Scientist: The nanobody covers a mostly beta-strand surface, with adjoining loops, on a clan AA aspartic protease from Armatimonas sp. Both chains are numbered sequentially, without an antibody scheme.

The target, possibly one domain of the protein: MRISGSVSALSAEVTLSLVLSAGNRRDVAFVVDTGFLGALALPEADLERLGWRVFGQTEATLADGSSCTTLVYEARVAWGEGVLRVAALAMGDRPLLGTALLEECHLGIDFTEGGTVQITPLTR

The starting nanobody: QVQLQESGGGLVQPGGSLTLSCAASGYTISYDAMGWFRQAPGKENEGVAAISHGGSSTTYADSVKGRFTISRDNAKDTVYLRMNSLKPEDTAIYYCASNALFYGPNFRAEYWGQGTQVTVSS

Predicted starting complex, target first:
Amino acid sequence: MRISGSVSALSAEVTLSLVLSAGNRRDVAFVVDTGFLGALALPEADLERLGWRVFGQTEATLADGSSCTTLVYEARVAWGEGVLRVAALAMGDRPLLGTALLEECHLGIDFTEGGTVQITPLTR
Amino acid sequence: QVQLQESGGGLVQPGGSLTLSCAASGYTISYDAMGWFRQAPGKENEGVAAISHGGSSTTYADSVKGRFTISRDNAKDTVYLRMNSLKPEDTAIYYCASNALFYGPNFRAEYWGQGTQVTVSS
């Protein structure tokens, strides 16, 4: 398994193949965010267009100290030889890939314009 | 298709320990979050523990935190529940579940095993 992308303006991005509710696949670029401990976060409008189901909600604390409820969607991502079923949070203004999805992976990033981003399984 | 088989249940005295195992067949669990659920007599099914596909993230029901530990061995397609300091209220049928999805308090699973009985009594 290898997931690849590139760095642009010091933002490390990879393309994930999302498995939609109709069974077809759609490639979406995600910013790799090692400070995000979930699996995926996407803007709510994007999640509504993907057709995944809401399975719950969670509380988020905003920058002003207030809280809001964020919807949690059931996402499916092609990952190696299979499909992972992960939580996707309806938040933010662009797709994020978090550390829950990087479990048991090596993340390599060459931080230069056009540098490579690679996610590969840890070999033991 | 997907078959999950629990084992390791039995009768144990309060304060005792058991380790449950769940073997998967017809199915490789390495891409699934896995969980344990239980149903006590006359009660609704409750989530007990869940573990991420790689094993690094776990969650537990408040009633079992500090006493139960979920783990997995993906090379053997097996999930475990180590139960320590057992109490009579832990008496239930315990079910292994696969294709689980959890985030914070949100917890669901798609496929279920046959269950194994755990009885805690003097």

How does it sit?

Colleague: All structures and outcomes here come from computation, not measurement. CDR3 lies across the strands around target F55 and A87, CDR2 meets target E103, and CDR1 reaches target E81.

Scientist: The first variant combines Y31F and Y103A. Y31 hydrogen-bonds to target E81's backbone and rests against G82 and L84; Y103 covers target T58, V72, A87 and L89. What happens?

Colleague: It ranks lower, with no reliable placement. Losing either the hydroxyl or the large ring could be responsible.

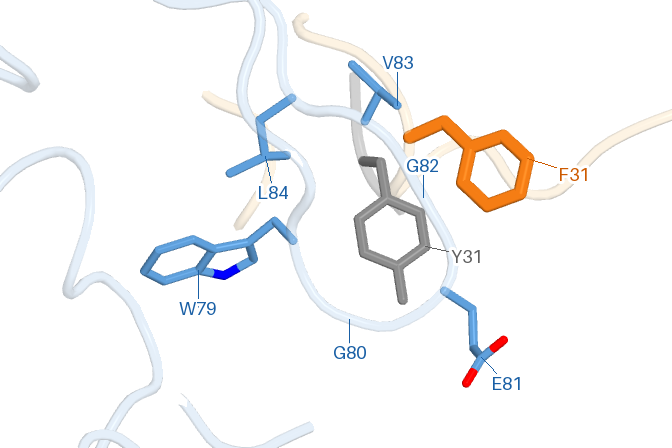
Y31F on the baseline pose near target E81, G82 and L84, with the old side chain gray, the new orange and target residues blue. Throughout, dashed lines are the polar contacts of just the one model drawn; a bond that most other predictions lack is treated as absent in the text.

Scientist: And N106R with F107L? N106 touches target F55 and G56 and hydrogen-bonds to Q57's backbone; F107 has no lasting contact.

Colleague: The pair comes out ahead in the prediction and becomes the baseline. R106 lies against target F55 without the hydrogen bond, and L107 grazes F55. Binder Y103 also reaches F55, and binder R108 gains a salt bridge to target E74. The loop may settle better, though neither mutation can be credited alone.

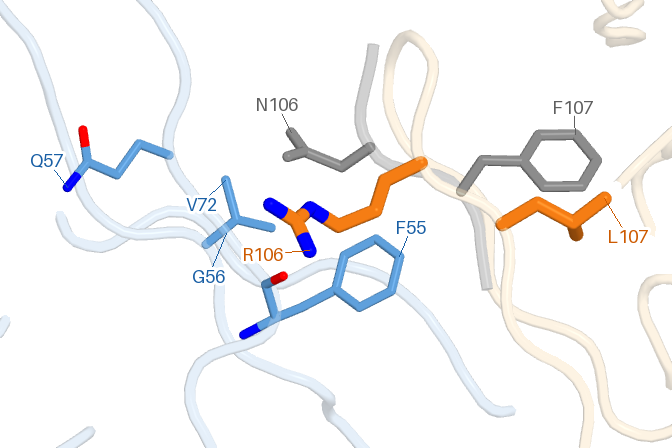
N106R and F107L beside target F55, G56 and Q57.

Scientist: What about G55D and F102L? In this baseline, binder G55 only brushes target E103, and F102 brushes target F55.

Colleague: Predicted affinity is far lower, and the model cannot place the binder confidently. Aspartate near the target's E103 and E104 may be repelled, but F102L could contribute too.

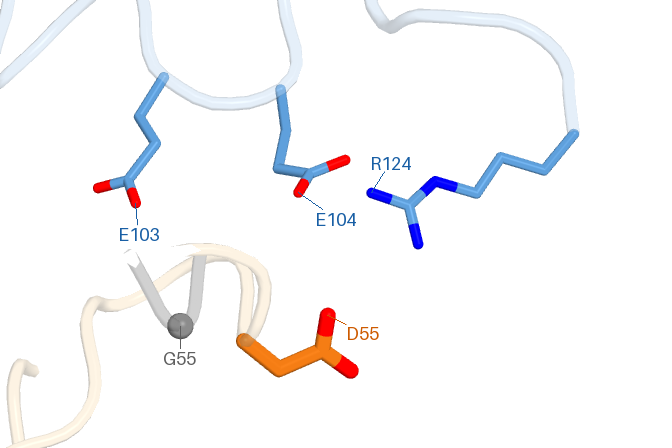
G55D near target E103, E104 and R124.

Scientist: Take G54S with A100L. Binder G54's backbone hydrogen-bonds to target E103, while A100 makes slight contact with target R85.

Colleague: This ranks far lower, without a dependable pose. Both mutations add bulk where space may be short.

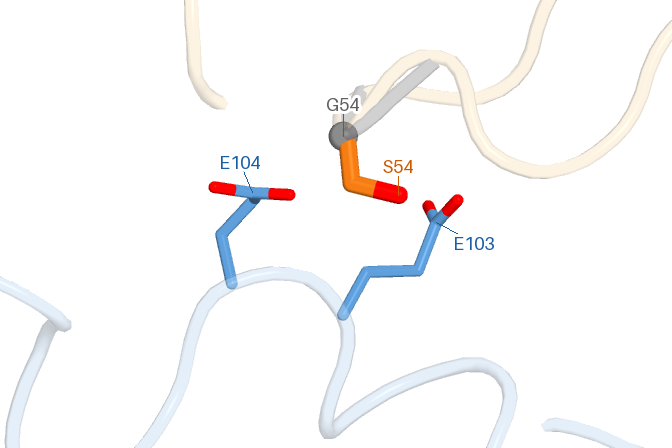
G54S on the baseline pose beside target E103 and E104.

Scientist: How does L101Y fare? The leucine sits among target F55, E74, R85, V86 and A87.

Colleague: The modelled interaction gets much weaker, and no clear arrangement emerges. This mutation stands alone, so I infer that the site suits leucine's shape better than a long, rigid ring.

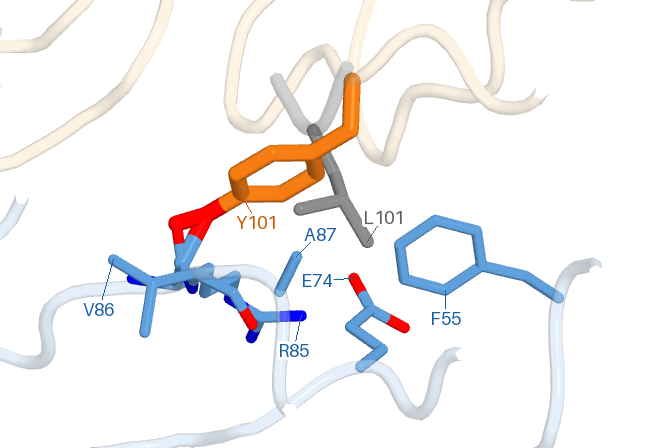
L101Y among target F55, E74, R85, V86 and A87.

Scientist: Suppose G54S comes with R108I. G54 has its backbone bond to target E103; R108 leans on target F55 and pairs with E74.

Colleague: By the model, it is much less likely to bind, and its position is uncertain. Isoleucine cannot form the salt bridge. Still, both G54S variants fall behind, so the serine may be enough.

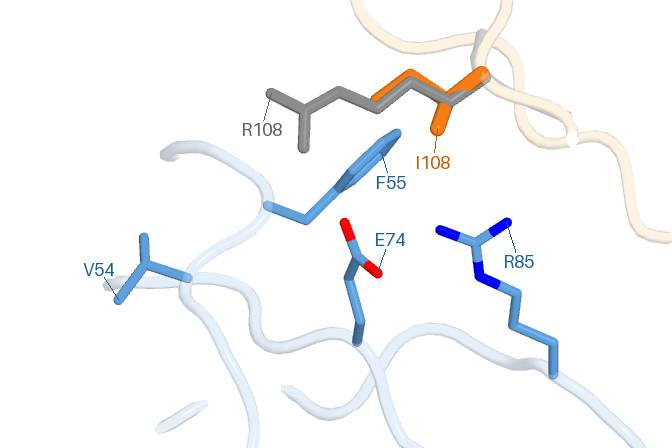
R108I on the baseline pose near target F55, E74 and R85.

Scientist: And A100K alone, replacing the alanine that grazes target R85?

Colleague: It comes out far behind in the prediction, with no settled pose. Lysine brings positive charge toward target R76 and R85. Since the variant with leucine here also drops, crowding is plausible too. A light contact need not mean spare room.

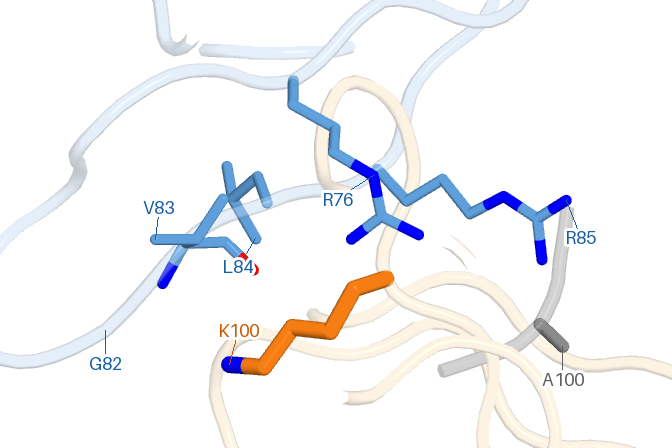
A100K on the baseline pose near target R76, L84 and R85.

Scientist: What of H53Y with L101S? H53 rests on target L84, and L101 occupies the site between target F55 and R85.

Colleague: The variant ranks much lower and lacks a trustworthy placement. Serine probably leaves that site underfilled, although the tyrosine's effect cannot be separated.

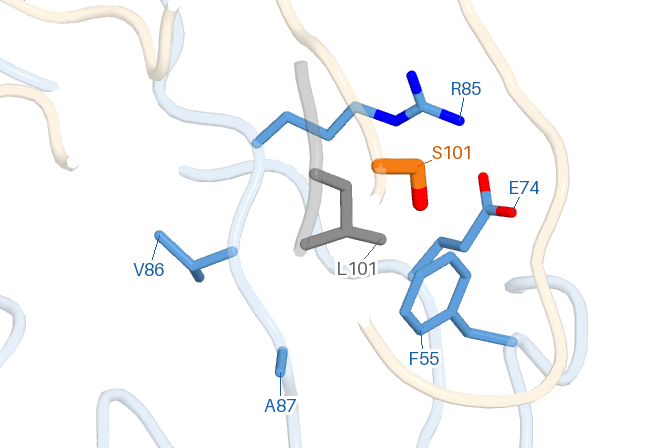
L101S on the baseline pose, with target F55, E74, R85 and A87.

Scientist: Now S52N and L107F. S52 hydrogen-bonds to target E103; L107 just reaches target F55.

Colleague: Predicted affinity falls sharply, leaving the pose unresolved. The starting design accommodates F107, so I suspect the longer asparagine fits poorly against E103. However, F107 now neighbours binder R106, which might matter.

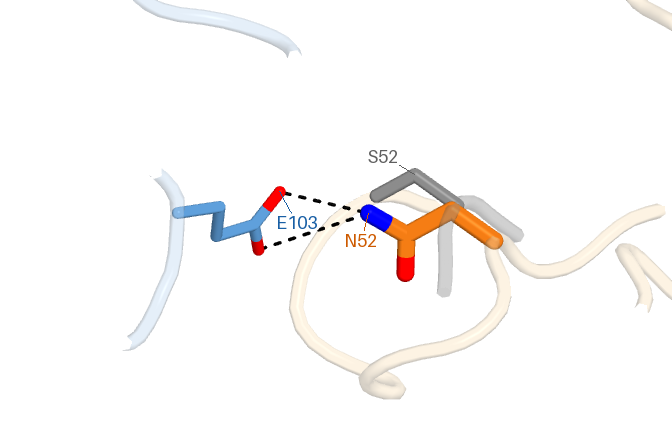
S52N beside target E103.

Scientist: How about S56R with L101F? Binder S56 touches target E103, hydrogen-bonding through backbone and side chain, and L101 nestles beside target F55 and A87.

Colleague: The modelled interaction is far weaker, with no convincing pose. Arginine might seem a natural partner for E103, but any benefit could be masked by another ring at binder position 101.

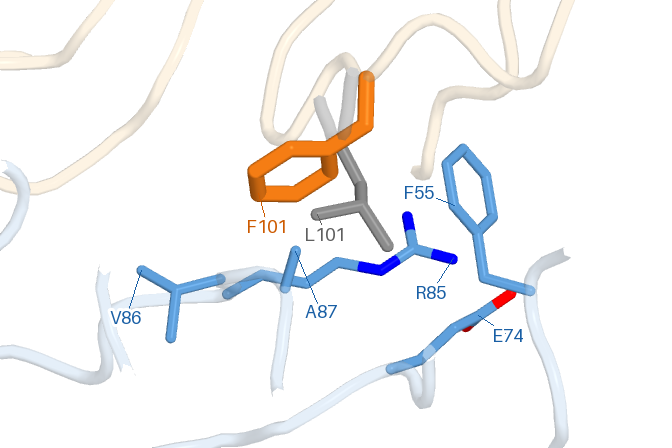
L101F on the baseline pose near target F55, E74, R85 and A87.

Scientist: And Y103V? That tyrosine now spans target F55, T58, V72, A87 and L89.

Colleague: It ranks far lower, and the model finds no firm placement. Valine is hydrophobic but probably too short to cover this broad patch.

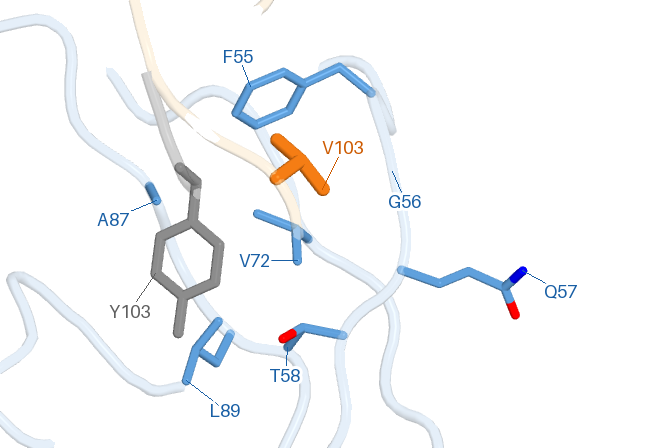
Y103V facing target F55, T58, V72, A87 and L89.

Scientist: What does N99D do? N99's backbone hydrogen-bonds to target R85.

Colleague: Predicted affinity is higher, and D99 joins the baseline. It keeps the backbone bond and adds a salt bridge to target R76. Binder E110 also gains a salt bridge to target R53 and contact with R85, despite approaching the like-charged E74. A similarly sized, negative side chain seems to suit this arginine-rich area.

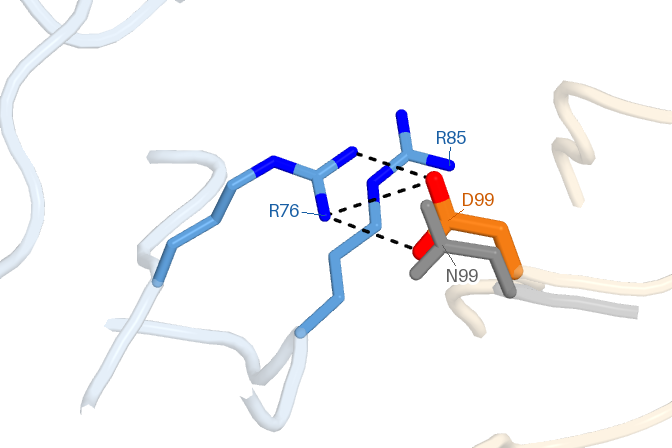
N99D with target R76 and R85.

Scientist: Consider S30K with S56V. S30 has no steady target contact, while binder S56 touches target E103 and makes two hydrogen bonds to it.

Colleague: This variant is more likely to bind, by the model, and both mutations carry forward. K30 makes no steady contact either. V56 lies against E103 without those bonds, and binder G55 loses a backbone bond to E103 as well. The contacts do not explain the gain.

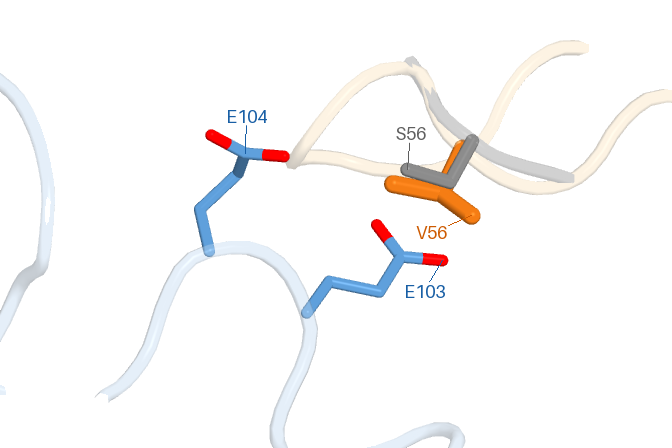
S56V beside target E103 and E104.

Scientist: What about L101M with R108H? L101 retains its site by target A87. R108 touches target F55 and pairs with E74, close to the like-charged R53 and R85.

Colleague: They come out far behind in the prediction, with no reliable pose. Methionine lacks leucine's branching, and shorter, mostly neutral histidine probably loses the salt bridge. Either could matter.

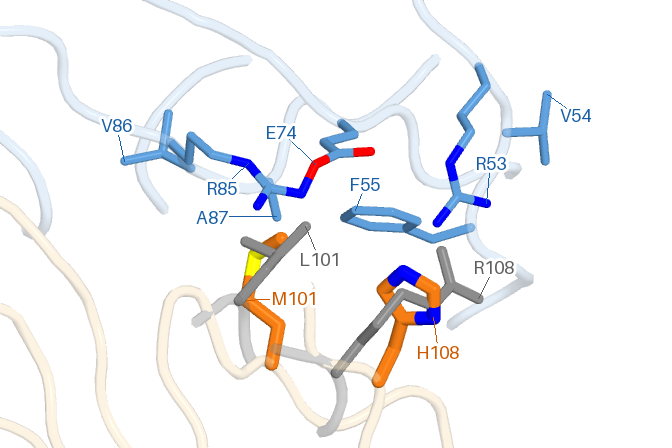
L101M and R108H near target R53, F55, E74 and R85.

Scientist: And Y103S with A109Q? Y103 covers the patch around target V72 and L89; A109 skims target R85.

Colleague: The modelled interaction weakens greatly, and placement is uncertain. Serine would uncover the patch, consistent with the valine result, though glutamine may add its own cost.

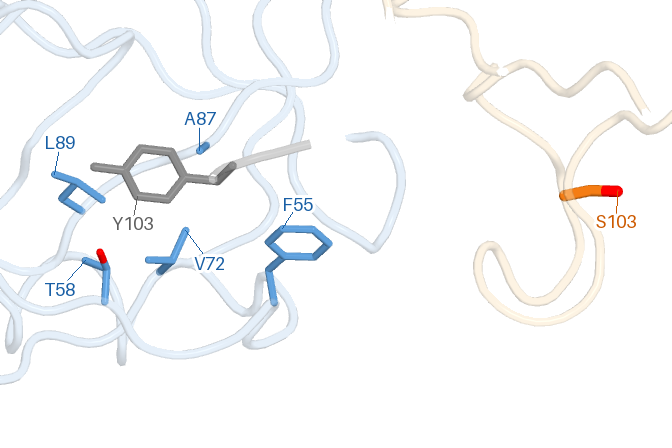
Y103S on the baseline pose, facing target F55, V72, A87 and L89.

Scientist: How do S52R and Y103N fare? S52 bonds to target E103, and binder Y103 spans target F55 to L89.

Colleague: They rank far lower, again without a credible pose. Asparagine offers little hydrophobic surface, and arginine may be too long for serine's place despite its complementary charge.

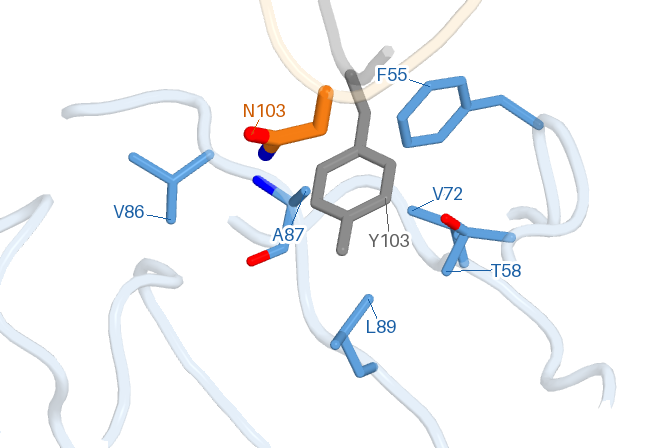
Y103N near target F55, T58, V72, A87 and L89.

Scientist: Which design is best overall?

Colleague: The one carrying S30K, S56V, N99D, N106R and F107L. It ranks far higher than the start, and its predicted interface is confident.

Its sequence: QVQLQESGGGLVQPGGSLTLSCAASGYTIKYDAMGWFRQAPGKENEGVAAISHGGVSTTYADSVKGRFTISRDNAKDTVYLRMNSLKPEDTAIYYCASDALFYGPRLRAEYWGQGTQVTVSS

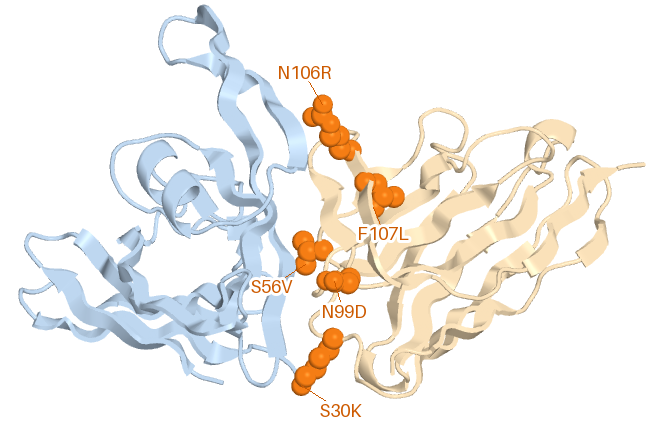
The final complex, with the target pale blue, the binder pale orange and side chains differing from the start as orange spheres.

Scientist: So what does this target want from a binder?

Colleague: The predictions favor a closely fitted CDR3: leucine at binder 101 between target F55 and R85, and tyrosine at 103 over target V72, A87 and L89. Around these, they favor matched charges, with binder D99 at target R76, binder R108 at target E74, and binder E110 at target R53 and R85. Binder R106 adds cover on target F55.

In CDR2, they favor small S52 and G54 hydrogen-bonding to target E103, with valine accommodated at 56. Binder Y31 and H53 cover target L84, and Y31 also bonds to target E81's backbone.

The clearest things to avoid, by the model, are tyrosine at binder 101, valine at 103 and lysine at 100. Other replacements there, larger residues at 52 or 54, aspartate at 55 and loss of R108 also look unfavorable, but that evidence comes only from paired mutations.